Interviewer: What is the target?

Designer: It is the Obg domain of the GTPase Obg from Mesoplasma florum. The site consists of a short strand, a stretch of helix and the loops around them.

Interviewer: Here is the target sequence: MKFIDTAKFTIKAGNGGNGAVSFHTALFVPNGGPNGGDGGNGGSVIFEADGGKHSLLDLKLQKQLSAQDGFKGDIKNMHGAQGKDLIVRVPVGTLIIENKTGTILADMDEDKKQVLVAKGGKGGKGNARFANSRNKAPTIFEAGEIGQFYEVKAELKVL

And this is the starting design, a 65-residue minibinder: MDVTKLLMSLGFSESDARNGAAVVRQRMKEARENGIIDGEDDELEFALAMQVADDMRKGRIVVVN

Here is the predicted structure of the unmutated complex.
């Protein structure tokens, strides 16, 4: 099989946002209950086959493609916003390959096909998640999960 | 099992161990809600306690002073 067009770049999904630690406080209630909210999930990197696209030139000009990080949790059980997904459009017939392993991550063989290649990191839990009758004021949060990262090569197959 | 005592035996302070135990309880609750178990499961609870200990050591779970 002969390929006529290639591009190398990195893809990075967004990290999850951290959970928050906070407490409801008032002048009369010195030990108010926990109200830290969860962080939002990071955005994913999704490839979409586009039948109207015929070359990888635009990808050759880019070195890094990143989806948005999720946002930190907030007070009053407010969860952080989810990071926006990144849609990367490629010609039909494109293979997405991890450089280091040669593994085919996606075969973009049908118009409008979408393949999630790098998954966004999960948002971390805020302290409100951990309250119960035995621990009414937890002082803990979960960090957001790191989003997936790949060094990839896109190869457009020759028919 | 007493998850607080287990975490203290692994070197965590009593305060950190109580907070870690709260995480284990929440993860056990999620396992029941998702149908992975339908009651008590000492084996899963022990595995989650070990996971939480590692998470606390590596900063994936943070105890705020």
């Amino acid at each position: 099989m002969k390929f006529i067009d290639t591009a190398k770049f990195t893809i990075k999904a967004g990290n999850g946002g951290n959970g928050a630690v906070s407490f409801h406080t008032a002048l009369f209630v010195p030990n108010g209950g926990p109200n830290g909210g969860d962080g939002g999930n990071g955005g994913s990197v999704i490839f979409e086959a586009d039948g109207g696209k015929h070359s990888l030139l635009d990808l050759k000009l880019q070195k890094q493609l990143s989806a948005q990080d999720g946002f930190k949790g907030d007070i009053k059980n407010m969860h952080g916003a989810q990071g926006k997904d990144l849609i990367v459009r490629v010609p039909v017939g494109t293979l997405i390959i991890e450089n280091k392993t040669g593994t085919i991550l996606a075969d973009m063989d049908e118009d409008k096909k979408q393949v999630l290649v790098a998954k966004g990191g999960k948002g971390g839990k805020g302290n409100a998640r951990f309250a119960n009758s035995r621990n009414k004021a937890p002082t803990i949060f979960e960090a957001g999960e790191i989003g997936q990262f790949y060094e990839v090569k896109a190869e457009l197959k020759v028919l | 099992m007493d998850v607080t005592k287990l975490l203290m035996s692994l070197g965590f302070s009593e305060s950190d161990a109580r907070n870690g135990a709260a995480v284990v309880r929440q993860r056990m609750k999620e396992a029941r809600e998702n149908g992975i178990i339908d009651g008590e499961d000492d084996e899963l609870e022990f595995a989650l306690a070990m996971q939480v200990a590692d998470d606390m050591r590596k900063g994936r779970i943070v105890v705020v002073n």

How do they fit together?

Designer: The structures and binding effects described here are all inferred by computation, not observed. The binder's second helix lies against target Phe130 and Ile140, with salt bridges to Lys125 and Glu142. The binder's C-terminal strand and flanking loops form backbone hydrogen bonds with target Thr139, Phe141 and Ala143. Each variant is compared with the template, meaning the best design up to that point.

Interviewer: What does S15Y do in the second helix?

Designer: It is predicted to stabilize the complex. Binder Ser15 has no steady partner on the target, whereas tyrosine hydrogen-bonds to target Thr139, probably because it carries its hydroxyl much farther from the helix. This variant becomes the template.

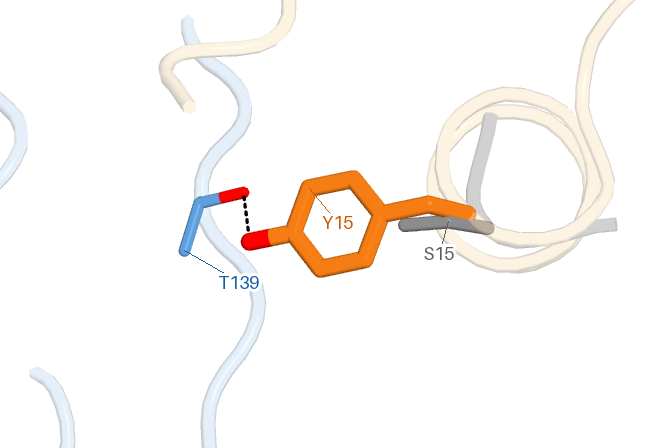
S15Y beside target Thr139, with the old side chain in gray, the new one in orange and the target in blue. The close-ups each come from a single predicted structure, whose polar contacts are dashed; the text counts only contacts that most of the models share.

Interviewer: And R27V, farther along that helix?

Designer: The predicted effect is strongly negative. Binder Arg27 forms a salt bridge with target Glu142, and with valine the binder cannot be placed reliably. A short, uncharged side chain cannot replace that pairing, which is the likely cause. Arg27 stays.

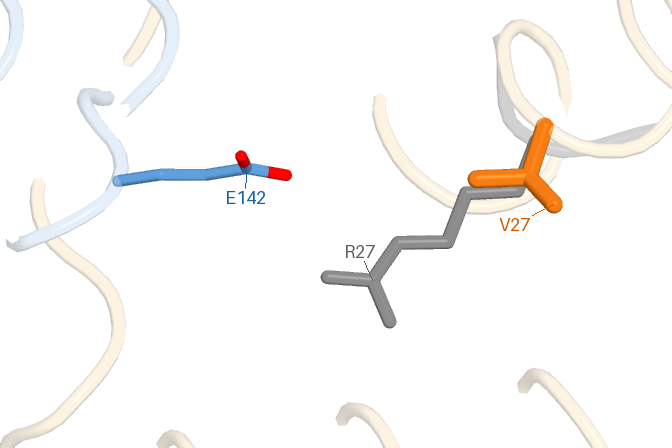
R27V laid onto the template's pose, with target Glu142.

Interviewer: How about V64I, in the loop after the strand?

Designer: It is predicted to be tolerated, with no clear gain. Both residues hydrogen-bond to target Thr139 through their backbone and rest against Phe141. Isoleucine also reaches target Val21, but that seems to add little, and the template keeps valine.

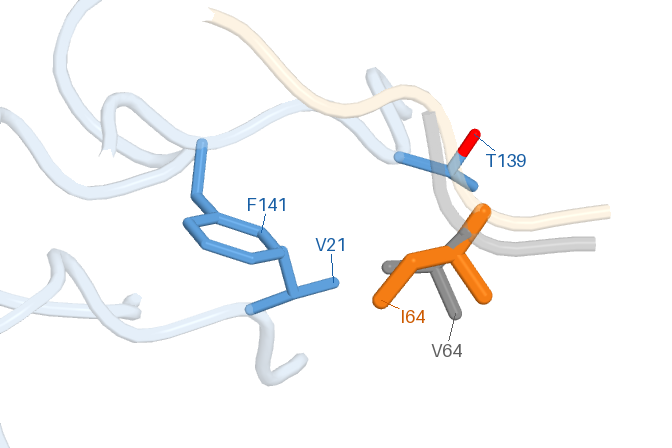
V64I with target Val21, Thr139 and Phe141.

Interviewer: What about the same exchange in the helix, V23I?

Designer: That is expected to reduce affinity sharply. Binder Val23 nestles against target Phe130 and Ile140, while the isoleucine variant has no dependable bound arrangement. The space may be too tight for even one more carbon, so valine remains.

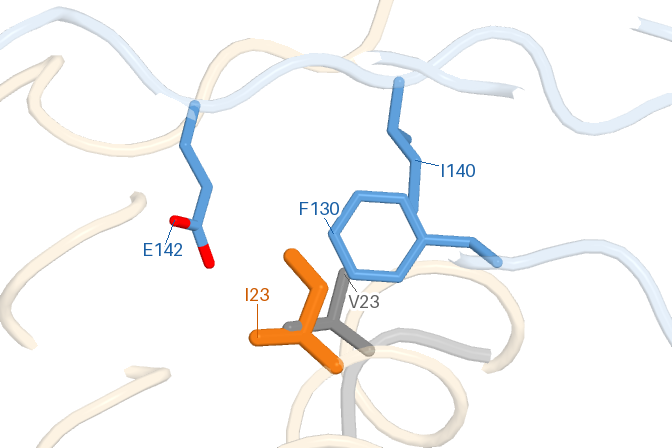
V23I among target Phe130, Ile140 and Glu142.

Interviewer: What happens with N19E?

Designer: Predicted affinity is essentially unchanged. Asn19, on the binder's helix, hydrogen-bonds to the backbone of target Thr139 and touches Ile140. Glutamate does both, and adds a hydrogen bond to target Asn135 and contact with Pro138. The cost of partly burying a charge might offset those additions. The template keeps asparagine.

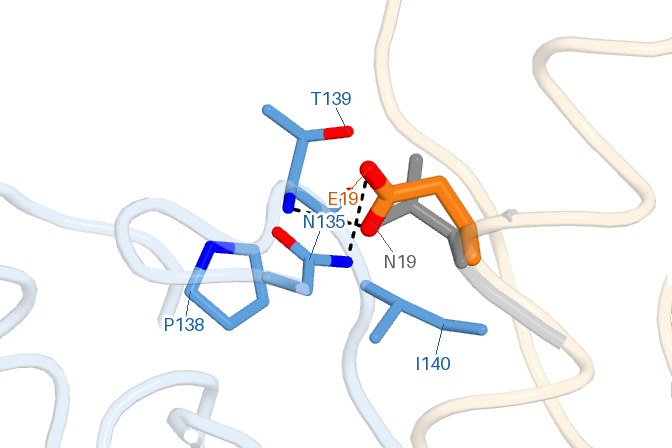
N19E with target Asn135, Pro138, Thr139 and Ile140.

Interviewer: How does V23L fare?

Designer: It is a far poorer predicted binder and is set aside. Valine's fit against target Phe130 and Ile140 gives way to an uncertain placement of the binder. Leucine and isoleucine branch differently but are both larger than valine, which suggests that size is the problem.

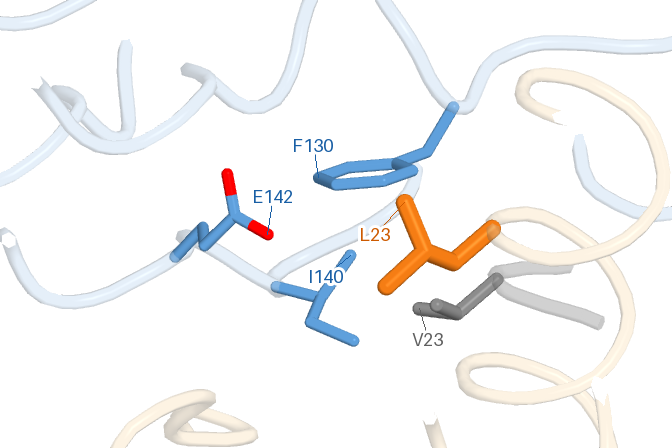
V23L near target Phe130, Ile140 and Glu142.

Interviewer: And V64N?

Designer: This mutation is predicted to be highly damaging, so it is not kept. Binder Val64 lies against target Phe141 and bonds to Thr139, but asparagine yields no trustworthy complex. Since isoleucine is tolerated, a hydrophobic side chain may be what holds those backbone bonds in place.

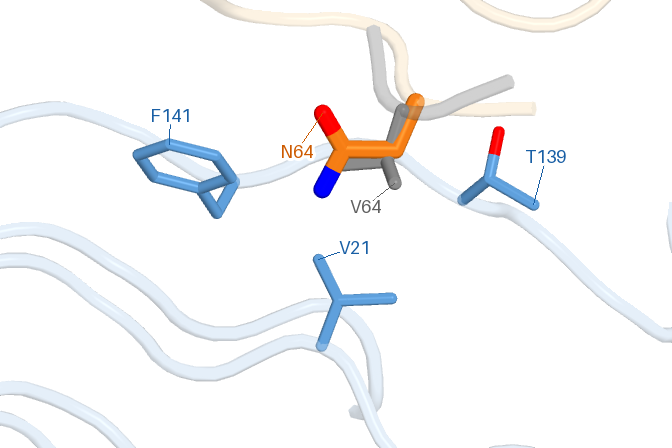
V64N alongside target Val21, Thr139 and Phe141.

Interviewer: What does R25S do on the helix?

Designer: It is expected to enhance affinity. Binder Arg25 leans on target Asn132, which serine only grazes. The reduced contact does not itself explain the gain, though a long, flexible arginine may be costly to accommodate here. Ser25 joins Tyr15 in the template.

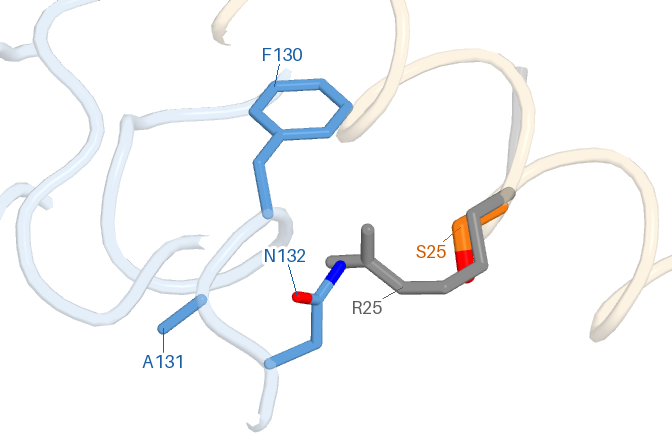
R25S with target Phe130, Ala131 and Asn132.

Interviewer: What about I61H, in the strand?

Designer: It is predicted to destabilize the complex severely. Binder Ile61 sits against target Ile140, and with histidine the binding mode is unresolved. A polar, flat ring is probably a poor match for that aliphatic neighbor. The template is unchanged.

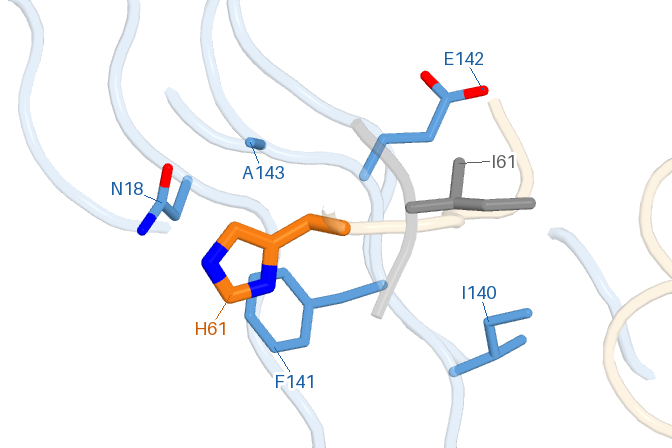
I61H laid onto the template's pose, with target Asn18, Ile140, Phe141, Glu142 and Ala143.

Interviewer: And A22S, back in the helix?

Designer: The predicted effect is positive. Binder Ala22 touches target Phe130, and serine preserves that contact while adding a hydrogen bond to target Asn135. The hydroxyl seems to find a polar partner with little extra bulk. Ser22 is carried forward.

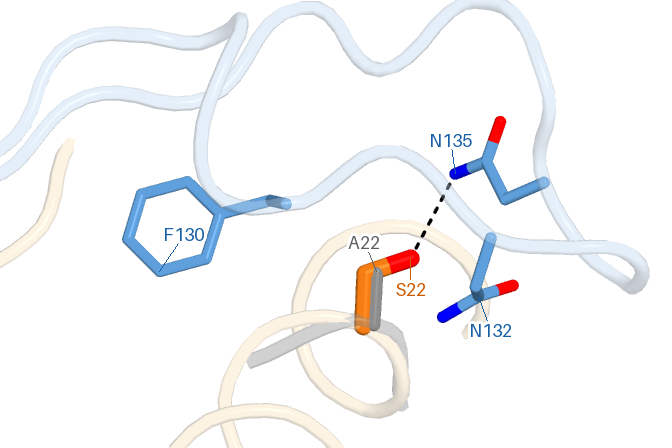
A22S beside target Phe130, Asn132 and Asn135.

Interviewer: What comes of N19F?

Designer: A large loss of affinity is expected, so binder Asn19 stays. It bonds to the backbone of target Thr139 and contacts Ile140, whereas the phenylalanine variant finds no convincing position. The ring is bulky and cannot make the hydrogen bond that asparagine and glutamate share, and either could matter.

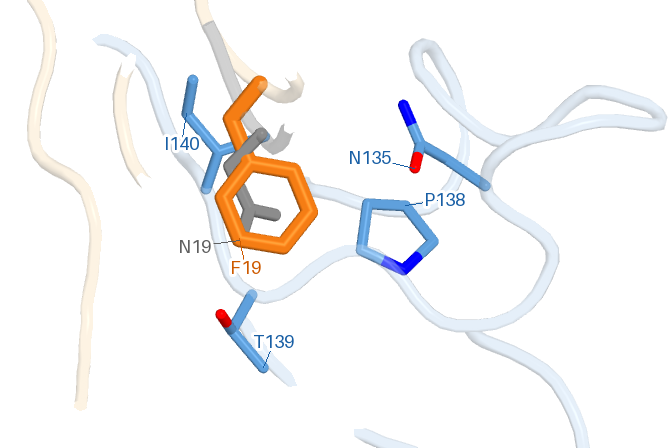
N19F among target Asn135, Pro138, Thr139 and Ile140.

Interviewer: How does the strand respond to V62I?

Designer: The predicted effect is neutral. Either residue pairs its backbone with target Phe141 and lies against that residue. The extra carbon finds no new partner, and the template retains valine.

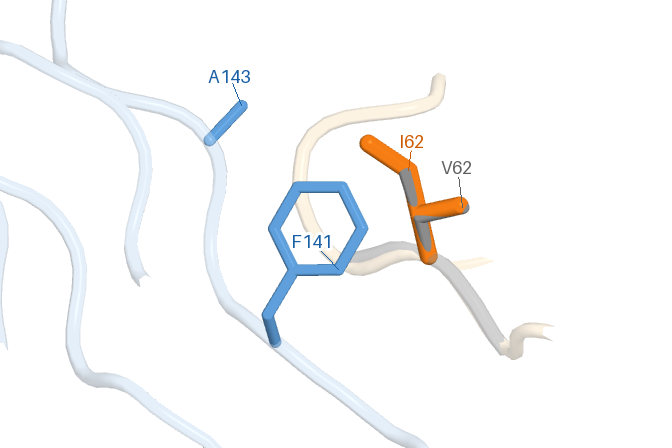
V62I with target Phe141 and Ala143.

Interviewer: And N19Q?

Designer: Glutamine is predicted to be tolerated, without enough change to replace binder Asn19. It keeps the bond to the backbone of target Thr139 and the contact with Ile140, and adds a hydrogen bond to Asn135. As with glutamate, an additional bond need not mean stronger predicted binding.

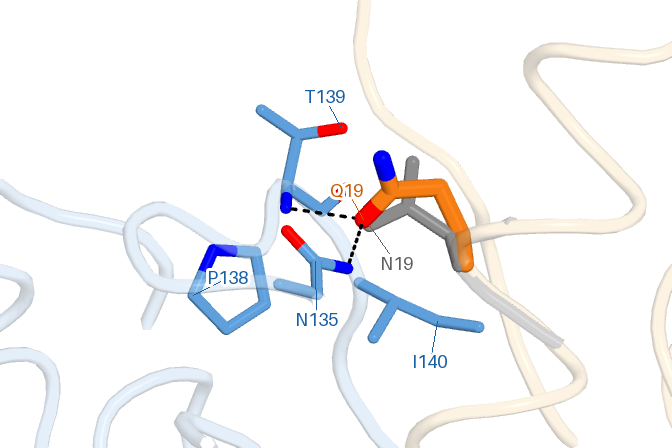
N19Q near target Asn135, Pro138, Thr139 and Ile140.

Interviewer: What does V63L do in the strand?

Designer: It gives a poorer predicted binder. Both side chains touch target Ile140, and binder Asn19 even gains a hydrogen bond to target Asn135, so the contacts do not explain the loss. Valine branches close to the backbone and generally suits strands better, which may contribute. It stays.

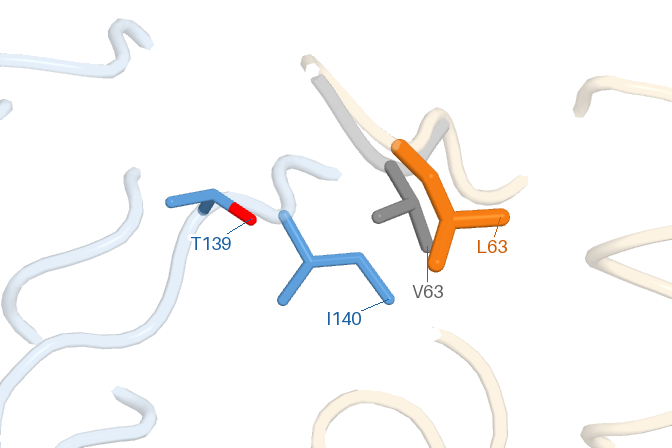
V63L beside target Thr139 and Ile140.

Interviewer: How about S22H?

Designer: Histidine is predicted to destabilize the complex greatly. It hydrogen-bonds to target Asn132 as well as Asn135, but gives up serine's contact with Phe130. Binder Val23 and Ile61 both lose touch with target Ile140, although binder Val64 gains contact with Thr139. The larger ring appears to pry the hydrophobic surfaces apart, so Ser22 is retained.

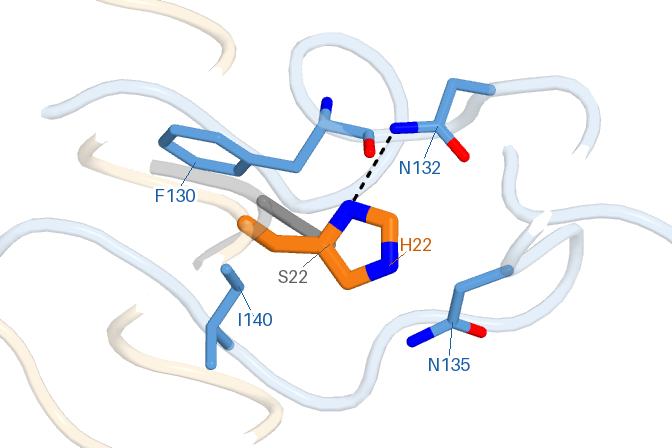
S22H with target Phe130, Asn132, Asn135 and Ile140.

Interviewer: What happens with I61L?

Designer: That mutation is predicted to be advantageous. Leucine maintains isoleucine's contact with target Ile140 and also reaches Glu142, while binder Asn19 picks up a further hydrogen bond to target Thr139. Unlike histidine, leucine keeps the position aliphatic, and its shape may seat the binder better. Leu61 enters the template.

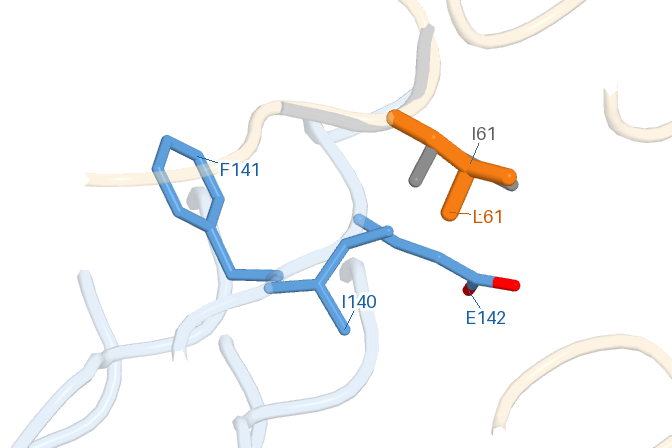
I61L alongside target Ile140, Phe141 and Glu142.

Interviewer: And G20Y, in the helix?

Designer: It is expected to reduce affinity. Binder Gly20 scarcely meets target Ile140. Tyrosine makes fuller contact, but a hydrogen bond that the template has between binder Ser25 and target Arg134 disappears. Fitting the ring may shift the helix, and glycine is kept.

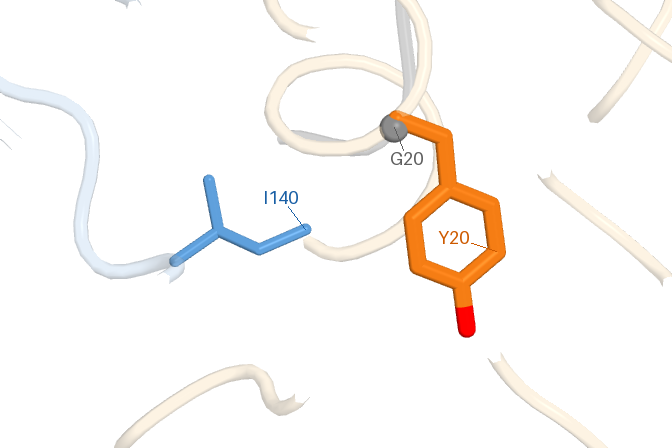
G20Y next to target Ile140.

Interviewer: What about Q26F?

Designer: It is about as good a predicted binder as the template. Binder Gln26, in the helix, rests on target Phe130. Phenylalanine extends that contact to target Lys125 and Arg129, but the bond from binder Ser25 to target Arg134 is lost. Gain and loss may cancel, and glutamine remains.

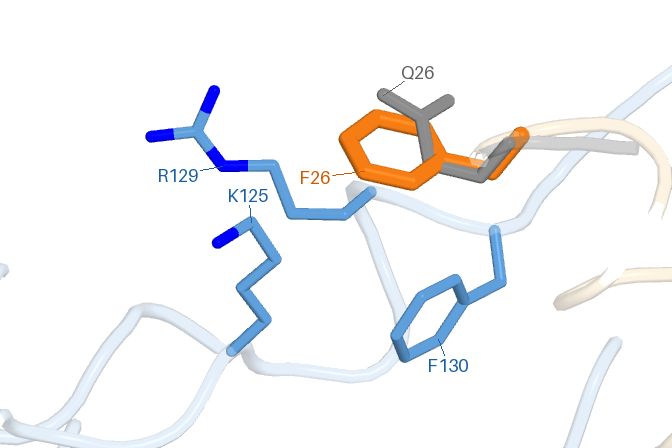
Q26F with target Lys125, Arg129 and Phe130.

Interviewer: And V63K?

Designer: Lysine is predicted to be very damaging and is not adopted. Binder Val63 sits against target Ile140, while lysine only brushes Ile140 and Thr139, and binder Val64 loses a backbone hydrogen bond to Thr139. New contacts form from binder Arg18, Gln26 and Met56 to target Asn135, Lys125 and Ile140, respectively, but apparently do not compensate. As with leucine, losing a compact, strand-favoring residue may be the cause, here worsened by charge.

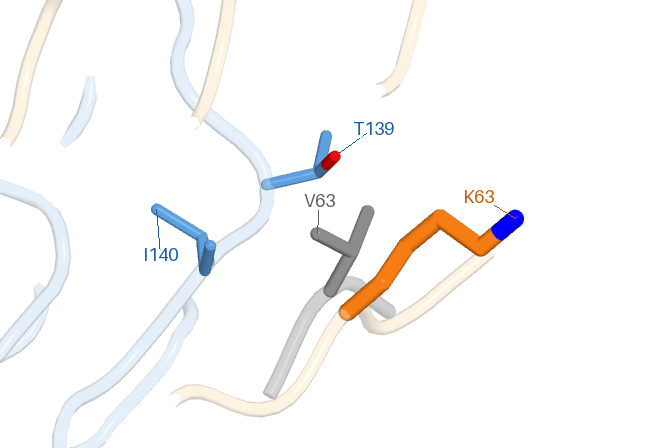
V63K near target Thr139 and Ile140.

Interviewer: Which design ranks highest overall?

Designer: The one combining S15Y, A22S, R25S and I61L, a far better predicted binder than the start, with a confidently modelled interface. Its sequence is: MDVTKLLMSLGFSEYDARNGASVVSQRMKEARENGIIDGEDDELEFALAMQVADDMRKGRLVVVN

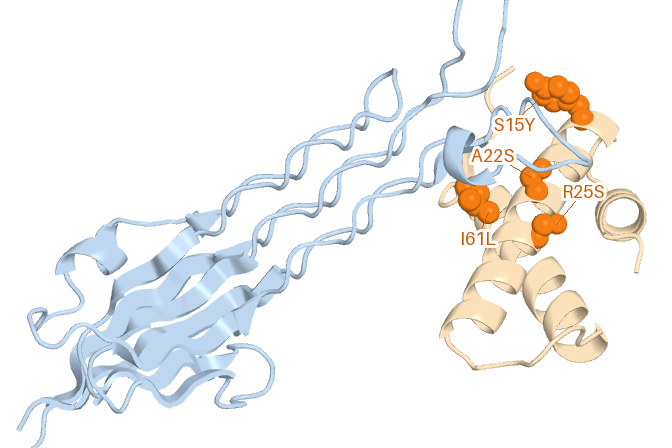
The whole final complex, with the target in pale blue, the binder in pale orange and side chains that differ from the start as orange spheres.

Interviewer: So what does this target want from a binder?

Designer: The predictions favor a strand that pairs with the target backbone from Thr139 to Ala143 and carries aliphatic side chains toward Ile140 and Phe141. On the binder, that means leucine at 61, valine at 63, and valine or isoleucine at 62 and 64.

On the binder's helix, they favor small residues against target Phe130 and Ile140, namely Gly20, Ser22 and Val23, with Ser22 also bonding to Asn135. Polar partners surround these. Binder Tyr15 and an asparagine, glutamine or glutamate at 19 engage target Thr139, and binder Ser25 meets target Arg134. Binder Arg27 pairs with target Glu142, and binder Glu30 with target Lys125 and Arg129. Position 26 accepts glutamine or phenylalanine.

The predictions argue against enlarging binder Val23 or Val63, putting rings at 19, 20 or 22, trading Arg27 for valine, or placing polar side chains at 61, 63 or 64. They favor a close fit around target Ile140 over simply making more contacts.